Editing an antibody Fv against allophanate hydrolase 2 subunit 2

The starting design is an antibody Fv whose heavy and light chain loops both rest on allophanate hydrolase 2 subunit 2 from Flavobacteriaceae, or possibly one domain of it. All structures and changes in binding described here are a model's predictions, not laboratory observations.

Target: MEVYVGPEFENLTDAQQKKLLSIRFTISNNNSRMGYQLNENFQNNLEAIITGPVIPGTVQLTPSGKLIVLMRDCQTTGGYPRVLQLSETAINSLSQKYTGQAISFKLSK

Starting design: VH: EVKLHQSGAELVNPGASVKISCKAPGYAFTGDEMEWVKQRPGHGLEWIGEIFFDNDFKNYNEKFKDKATFTADTSSNTAYMQLSSLTSDDSAVYYCAKEHFGYWGQGTTVTVSS VL: DIELTQSPSSMYASLGERVTITCKASQDVQDEVNWFQQKPGKSPKTLIYHADKLKDGVPSRFSGSGSGQDYSLIISSLEFEDMGIYYCLQLLYLPLTFGGGTKLELK

Structure prediction before any mutation:
């Protein structure tokens, strides 16, 4: 999945940034036009943000370590760190995937 | 049961290229990714990389990114791995695998002559 | 790259014996571990996936356990057909990496 850095990507340590781009994630049963939750846990020390804008393709990271990729029907604001942003092509590709399929993130620039 | 059928053994000259095929009949070919693995006698198993058929996305092991190129023909349910600039270190058995390594091809032996 | 260290690298065991093969990852791999058996001249055969789940058609004498960095393949009662080389694989971090293998021989 081609991605750009999100606003809170820089709040991850260098080691965490490298791990985020090297993990082979799988799509969980929690997937819909609202969002795709990934099965793998990503430990972090990020805090909730003051509510900020989100768009389709925003990758949220919860303090508990869950990764959620927001999709076309997602809400327009959220309180979780936004660590990555999927490209338009990647959003379209993800929408065609189903539970158990693998994905990984690769920086565009 | 998923049966993966690979192309036959190859004997090639140093510096040449070889293209190995892997056909996945009986399943939706784009249902999951295909993995490629190298095994040299006495050297265990090395992951070469993977191809995702739905978006043509590829992950290469950095060690092989200048050696291996993945392609696919979805109309024939066949994936290909091309190995370029062959040396004796490329002599090995190469496997394809699907369903998260649940099913393996029979292997393709590549021998690079001196 | 994640290193997987298998122990032992080779062993001899008797029929009916309980055999344990270990795989230690250099980092937590969150149960994303598969176990394979390979017999001479054959392709690998998957025994266990996701650390402890038995693949369909594999005899129930095989089991997997572990978490975090430490994983084990267990053969509860060794049979003649269980001779071969056993490998672990981690699937969490790119590049995917295999353990060095454990050769299991009768006697």
């Amino acid at each position: 999945m081609e991605v750009y850095v999100g606003p809170e990507f820089e709040n991850l340590t260098d080691a965490q940034q490298k791990k985020l781009l090297s993990i082979r994630f799988t799509i969980s049963n929690n997937n819909s036009r609202m969002g795709y939750q990934l099965n793998e846990n990503f430990q972090n020390n990020l805090e909730a943000i003051i509510t900020g804008p989100v768009i389709p393709g925003t990758v949220q990271l919860t303090p508990s370590g869950k990764l959620i990729v927001l999709m076309r029907d997602c809400q327009t604001t959220g309180g979780y760190p936004r660590v990555l942003q999927l490209s338009e092509t990647a959003i379209n590709s993800l929408s065609q995937k189903y539970t158990g399929q693998a994905i990984s993130f690769k920086l565009s620039k | 049961e998923v049966k993966l059928h690979q192309s036959g053994a190859e004997l090639v000259n140093p510096g040449a290229s070889v293209k190995i095929s892997c056909k996945a009949p009986g399943y939706a070919f784009t249902g999951d990714e295909m993995e490629w693995v190298k095994q040299r006698p006495g050297h265990g198993l090395e992951w070469i990389g993977e191809i995702f058929f739905d978006n043509d996305f590829k992950n290469y092991n950095e060690k092989f990114k200048d050696k291996a190129t993945f392609t696919a023909d979805t109309s024939s349910n066949t994936a290909y791995m091309q190995l370029s600039s062959l040396t004796s270190d490329d002599s090995a058995v190469y496997y394809c695998a699907k369903e998260h390594f649940g099913y393996w091809g029979q292997g393709t032996t590549v021998t690079v002559s001196s | 790259d994640i290193e997987l260290t298998q122990s032992p690298s080779s062993m001899y065991a008797s029929l009916g014996e309980r055999v344990t093969i270990t795989c230690k990852a250099s980092q937590d791999v969150q149960d994303e571990v598969n176990w394979f058996q390979q017999k001479p001249g054959k392709s690998p055969k998957t025994l266990i996936y996701h650390a402890d789940k038995l693949k369909d058609g594999v005899p129930s004498r095989f089991s997997g356990s572990g978490s975090g960095q430490d994983y084990s393949l267990i053969i509860s009662s060794l049979e003649f057909e269980d001779m071969g080389i056993y490998y672990c694989l981690q699937l969490l971090y790119l590049p995917l990496t295999f353990g060095g293998g454990t050769k299991l021989e009768l006697k």

Antibody residues carry H: or L: and are numbered sequentially along each chain, not by an antibody scheme. Unprefixed residues belong to the target.

Arg24, on a target loop, forms salt bridges with H:Glu33, H:Glu35 and H:Glu50. CDR-L3 pairs its backbone with Ser22 and Arg24 and lies against Lys19 and Ile23. CDR-H1 reaches Tyr98 and Gln101, while CDR-H2 spans Ser93, Lys97 and the strand from Ala102 to Lys106. In CDR-L1, L:Gln30 meets Asn41 and L:Glu32 sits near the like-charged Glu40.

The first mutant carries H:N55Q, H:N59V and L:L96F, and is much less likely to bind, by the model. H:Asn55 and H:Asn59 had hydrogen-bonded to Ser93 and Ser104, and L:Leu96 had rested against Arg24. Valine cannot make that side-chain bond and phenylalanine may crowd the arginine, but the model finds no reliable placement in which to check this. The start remains the running best.

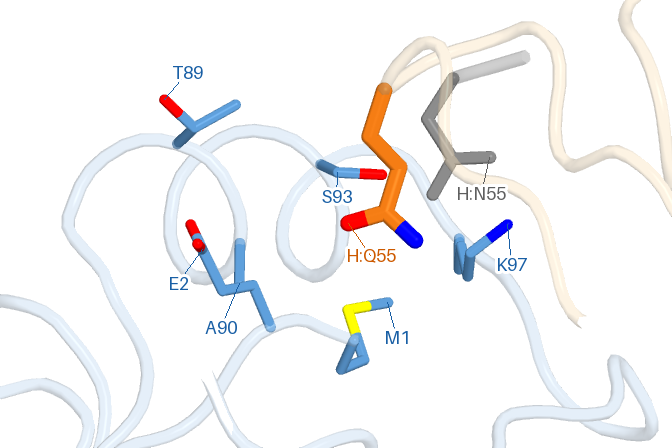
H:N55Q near Ser93 and Lys97, with the old side chain gray, the new one orange and target residues blue. Here and below, any dashes link polar atoms that lie close in one sampled model; some don't hold up in repeat predictions, and the text doesn't count them.

With H:F52T, L:E32K and L:L91V, computed binding goes up. L:Lys32 packs against Glu40 and forms a salt bridge with it, turning repulsion into attraction. H:Thr52 gives up the phenylalanine's contact with Ala102, and CDR-H2 also loses its bonds from H:Asp54 to Lys97 and H:Asn55 to Ser93, along with H:Phe57's packing on Lys106. Position L:91 only grazes Arg24 either way. The charge reversal is the likeliest benefit, though it is not tested alone. All three edits enter the running best.

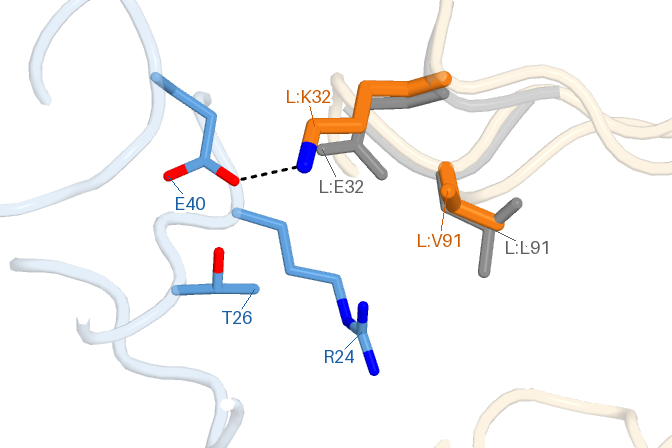
L:E32K and L:L91V with Arg24, Thr26 and Glu40.

Combining H:D56G, H:H100Q and L:K32Q sends computed binding sharply down. No dependable pose emerges. Neutral glutamine cannot keep the salt bridge to Glu40, and glycine has no side chain to replace H:Asp56's hydrogen bond to Ser93. H:His100 had only brushed Gly100. Either lost bond could matter, and the edits are dropped.

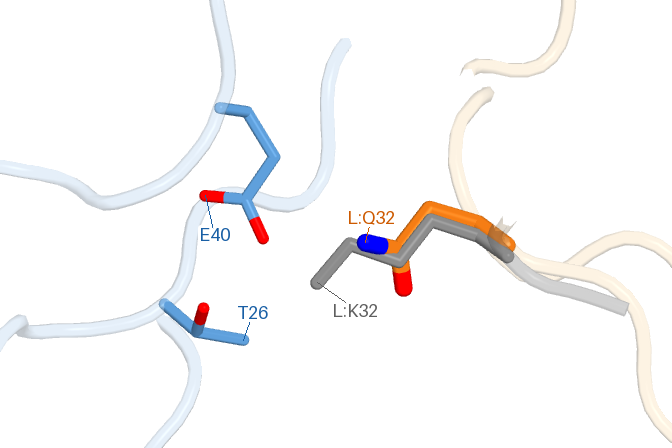
L:K32Q beside Thr26 and Glu40.

H:D32Y, H:N59L and L:L94F make a mutant that the model rates far less likely to bind. L:Leu94 had lain against Arg24 with its backbone bonded to Ser22, while H:Asp32 and H:Asn59 lightly touched Gln101 and Ser104. This mutant also lacks a trustworthy pose. Like the first, it puts a hydrophobic residue at H:59, hinting that a polar one suits that spot. The running best stands.

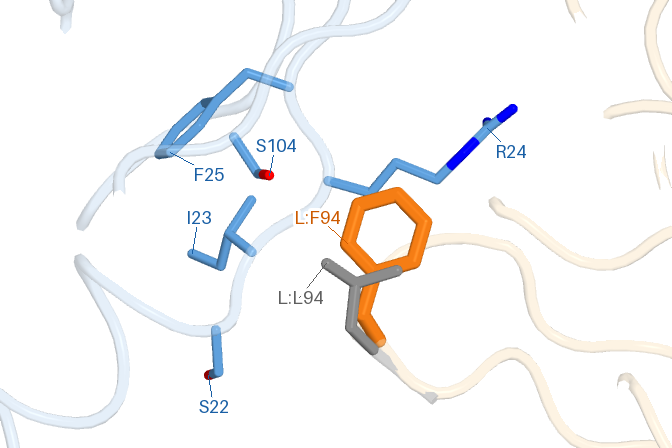
L:L94F laid onto the earlier design's pose, near Ser22, Arg24 and Ser104.

For the pair H:G31D and L:Y93R, computed binding goes down. H:Asp31 keeps the backbone bond to Gln101. L:Arg93 trades the tyrosine's packing on Ile23 for contact with Lys19 and Ser22, including a hydrogen bond to the serine. Losing a hydrophobic contact and bringing a positive charge toward Lys19 may outweigh that bond, although the aspartate could also contribute. Neither edit is kept.

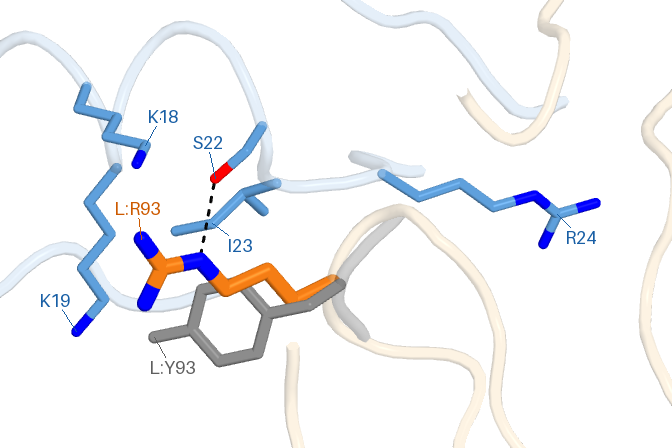
L:Y93R with Lys19, Ser22 and Ile23.

The next mutant has H:T52F, H:D56G and L:K32E, and its computed binding falls steeply. It cannot be placed with confidence. H:Thr52 had merely skimmed Lys97, but glutamate at L:32 again offers Glu40 a like charge, and H:Asp56's bond to Ser93 is removed. Since the start held a pose with both H:Phe52 and L:Glu32, suspicion also falls on the flexible glycine. The mutant is set aside.

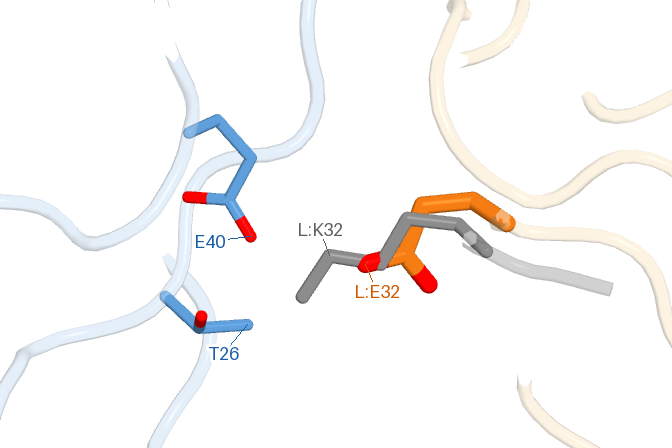
L:K32E beside Thr26 and Glu40.

H:E50A, H:F57Y and L:K32G together leave the Fv much less likely to bind, by the model. H:Ala50 can only graze Arg24, and L:Gly32 makes no lasting contact, so salt bridges disappear from both chains. H:Tyr57 touches Met1 and Ser104 as lightly as phenylalanine did. New bonds from H:Gly31 to Lys97 and H:His100 to Gly100, and packing of L:Leu92 on Ile23, apparently cannot make up for the lost charge pairs. Nothing is carried forward.

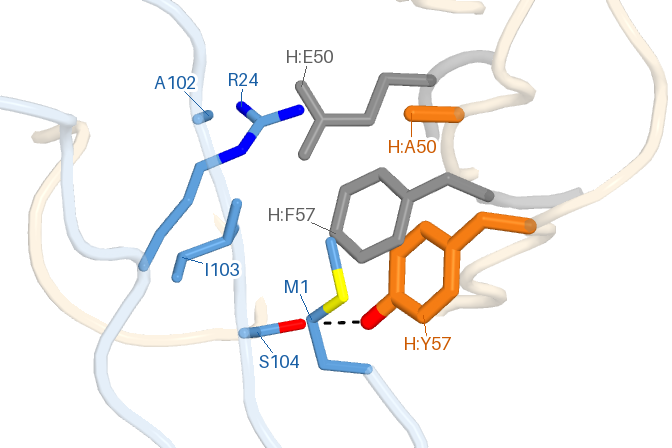
H:F57Y and H:E50A with Met1, Arg24 and Ser104.

Under H:G31Q, L:K32Y and L:V91Y, computed binding stays about level. L:Tyr32 still packs against Glu40 and replaces the salt bridge with a hydrogen bond, which suggests that a long hydrogen-bond donor can serve here without a charge. H:Gln31 retains the backbone bond to Gln101, and L:Tyr91 stays at the fringe of Arg24. The running best is unchanged.

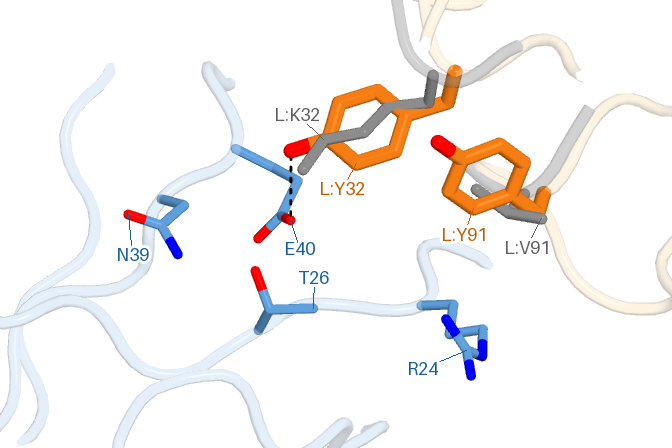
L:K32Y and L:V91Y with Arg24, Asn39 and Glu40.

With H:N55D, L:Q27Y and L:V91L, the model finds binding more likely. The edited residues do little to explain this. H:55 has no stable contact before or after, L:Tyr27 loses the glutamine's hydrogen bond to Lys19, and L:Leu91 still just brushes Arg24. Elsewhere, H:Glu50 now packs against Arg24 and H:His100 bonds to the Gly100 backbone, so the Fv may be settling more closely. This mutant becomes the running best.

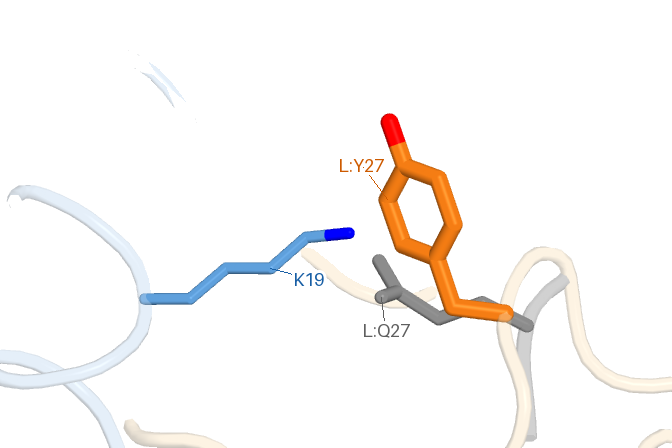
L:Q27Y beside Lys19.

Adding H:A28T and L:Y27Q takes computed binding up. H:28 stays clear of the target, and the restored L:Gln27 touches Lys19 as faintly as tyrosine did. The gains lie at other positions: the H:Thr30 backbone and H:Asp32 bond to Gln101, and H:Asp55 bonds to Ser93. The threonine may help shape CDR-H1, though the two edits cannot be separated. Both join the running best.

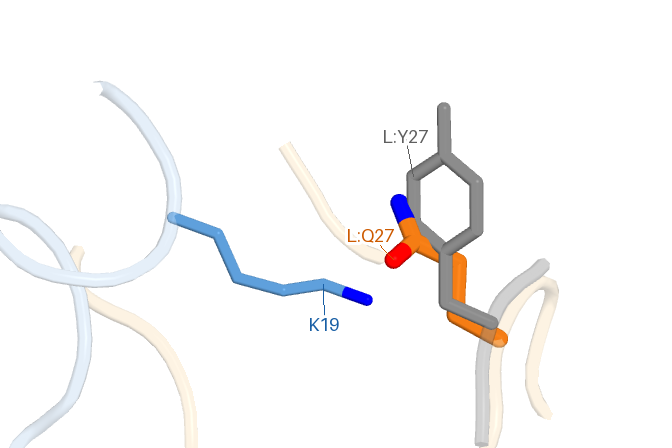
L:Y27Q beside Lys19.

L:Y93R and L:L94Y leave computed binding essentially unchanged. L:Arg93 again leaves Ile23 and bonds to Ser22, but L:Tyr94 now covers Ile23, along with Arg24 and Ser104, while keeping the backbone bond to Ser22. H:Phe57 gains contact with Ser104 and H:Asn59 loses its bond to Lys106. The tyrosine may be compensating for the arginine, and it shows that a ring can fit at L:94. The edits are not adopted.

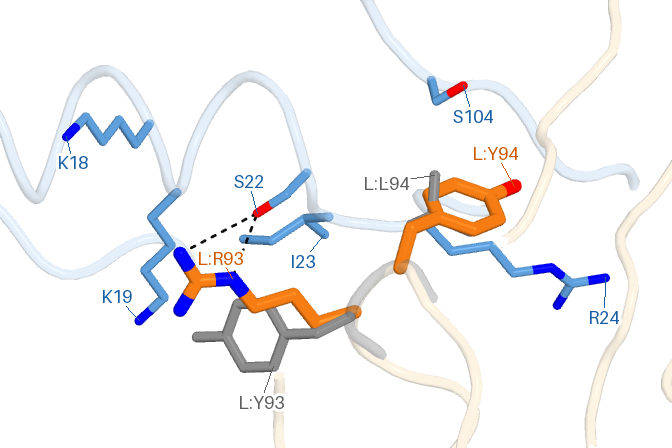
L:L94Y and L:Y93R with Lys19, Ser22, Ile23, Arg24 and Ser104.

The mutant bearing H:F29L, L:L91V and L:Y93G shows a large drop in computed binding. It has no credible pose. H:Phe29 had packed against Tyr98, and L:Tyr93 against Lys19 and Ile23. Valine at L:91, on the edge of Arg24, was tolerated earlier, so removing the two aromatic rings is the more plausible cause. The running best holds.

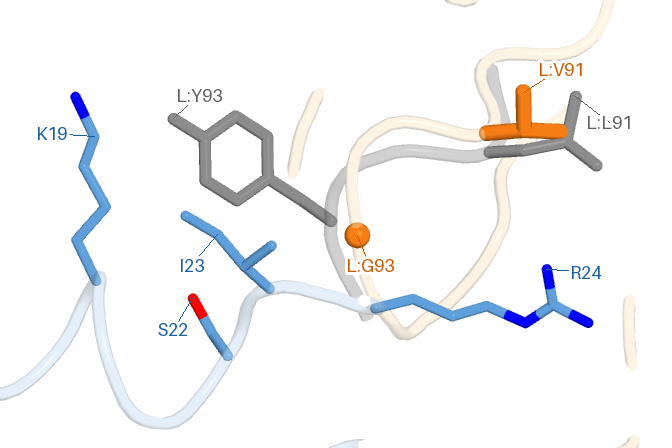
L:Y93G and L:L91V laid onto the earlier design's pose, near Lys19, Ile23 and Arg24.

After H:E35D, H:E50H and L:L92G, binding is far less likely, by the model. The placement is too uncertain to give new contacts, but all three original residues engaged Arg24. Aspartate shortens one salt-bridging side chain and histidine removes the negative charge of another. Glycine gives up L:Leu92's packing on Glu40 and may loosen the backbone that bonds to Arg24. These edits are discarded.

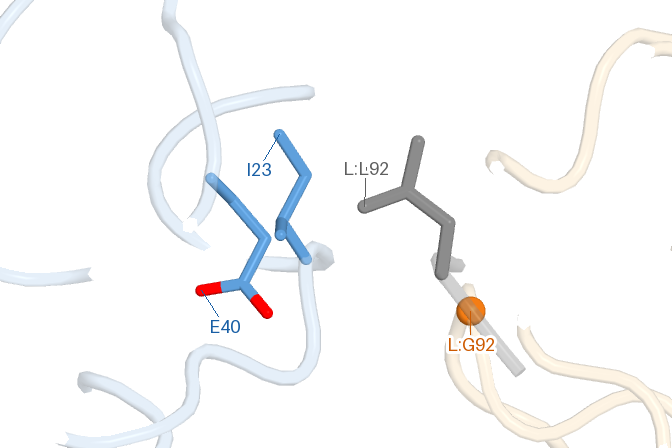
L:L92G with Ile23 and Glu40.

L:L92T with L:L94E brings computed binding down a long way. Both positions keep their backbone bonds, and L:Glu94 forms salt bridges with Arg24 and Lys106, while L:Lys32 gains a bond to the Arg24 backbone. However, the packing of both leucines is gone, H:Glu33 loses Arg24 and Ala102, and H:Lys58 loses its backbone bond to Lys106. The added acid seems to compete with existing partners in an already acidic pocket. The leucines stay.

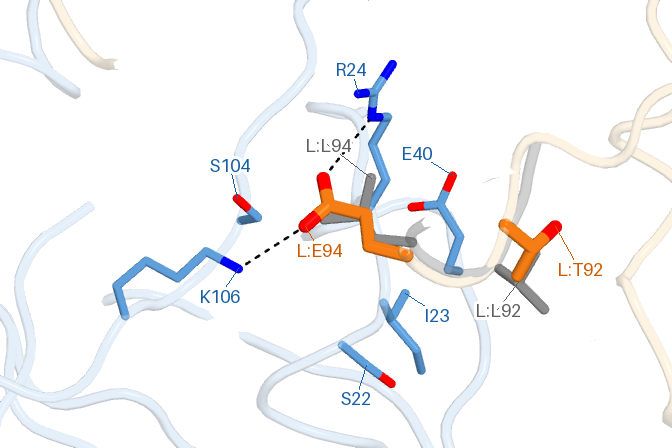
L:L94E and L:L92T with Ser22, Arg24, Glu40 and Lys106.

Given H:K58S, H:H100R and L:Y93S, the model judges the Fv much less likely to bind. No convincing pose is found. H:His100 had hydrogen-bonded to Arg24 and the Gly100 backbone, and an arginine there would probably repel Arg24. Serine at L:93 is too small to replace the ring against Lys19 and Ile23. H:Lys58 had bonded to Lys106 through its backbone, which serine could in principle preserve. The running best is retained.

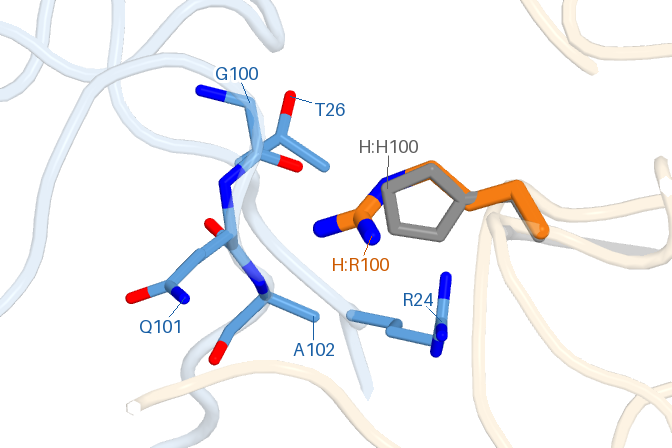
H:H100R laid onto the earlier design's pose, near Arg24, Gly100 and Gln101.

The best design overall is therefore the tenth mutant, which differs from the start by H:A28T, H:F52T, H:N55D and L:E32K. Its computed binding is far above the start's, and its interface is predicted with confidence. In this model H:Asp55 also forms a salt bridge with Lys97.

Final design: VH: EVKLHQSGAELVNPGASVKISCKAPGYTFTGDEMEWVKQRPGHGLEWIGEITFDDDFKNYNEKFKDKATFTADTSSNTAYMQLSSLTSDDSAVYYCAKEHFGYWGQGTTVTVSS VL: DIELTQSPSSMYASLGERVTITCKASQDVQDKVNWFQQKPGKSPKTLIYHADKLKDGVPSRFSGSGSGQDYSLIISSLEFEDMGIYYCLQLLYLPLTFGGGTKLELK

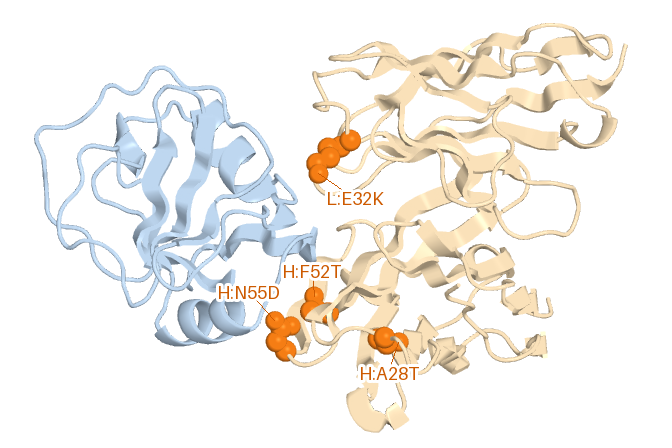
The final complex, with the target pale blue, the binder pale orange and side chains that differ from the start as orange spheres.

The predictions favor a binder that surrounds Arg24 with glutamates at H:33, H:35 and H:50, supported by H:His100 and the CDR-L3 backbone. Glu40 is best met by lysine at L:32, with tyrosine a possible alternative. The stretch from Lys19 to Arg24 favors substantial packing side chains, here L:Tyr93 and L:Leu94, with L:Leu92 reaching Glu40 and H:Phe29 covering Tyr98 on the heavy-chain side. Polar residues suit the remaining contacts: aspartate at H:32 for Gln101 and at H:55 for Ser93 and Lys97, and asparagine at H:59 for Ser104 and Lys106. Position L:91 appears permissive.

Because every mutant combines edits, the cautions are inferences. The predictions argue against an acid facing Glu40, against removing acids around Arg24 or adding either another acid or an arginine there, and against hydrophobic residues at H:59. They also disfavor glycine at H:56 and small residues at L:92 and L:93.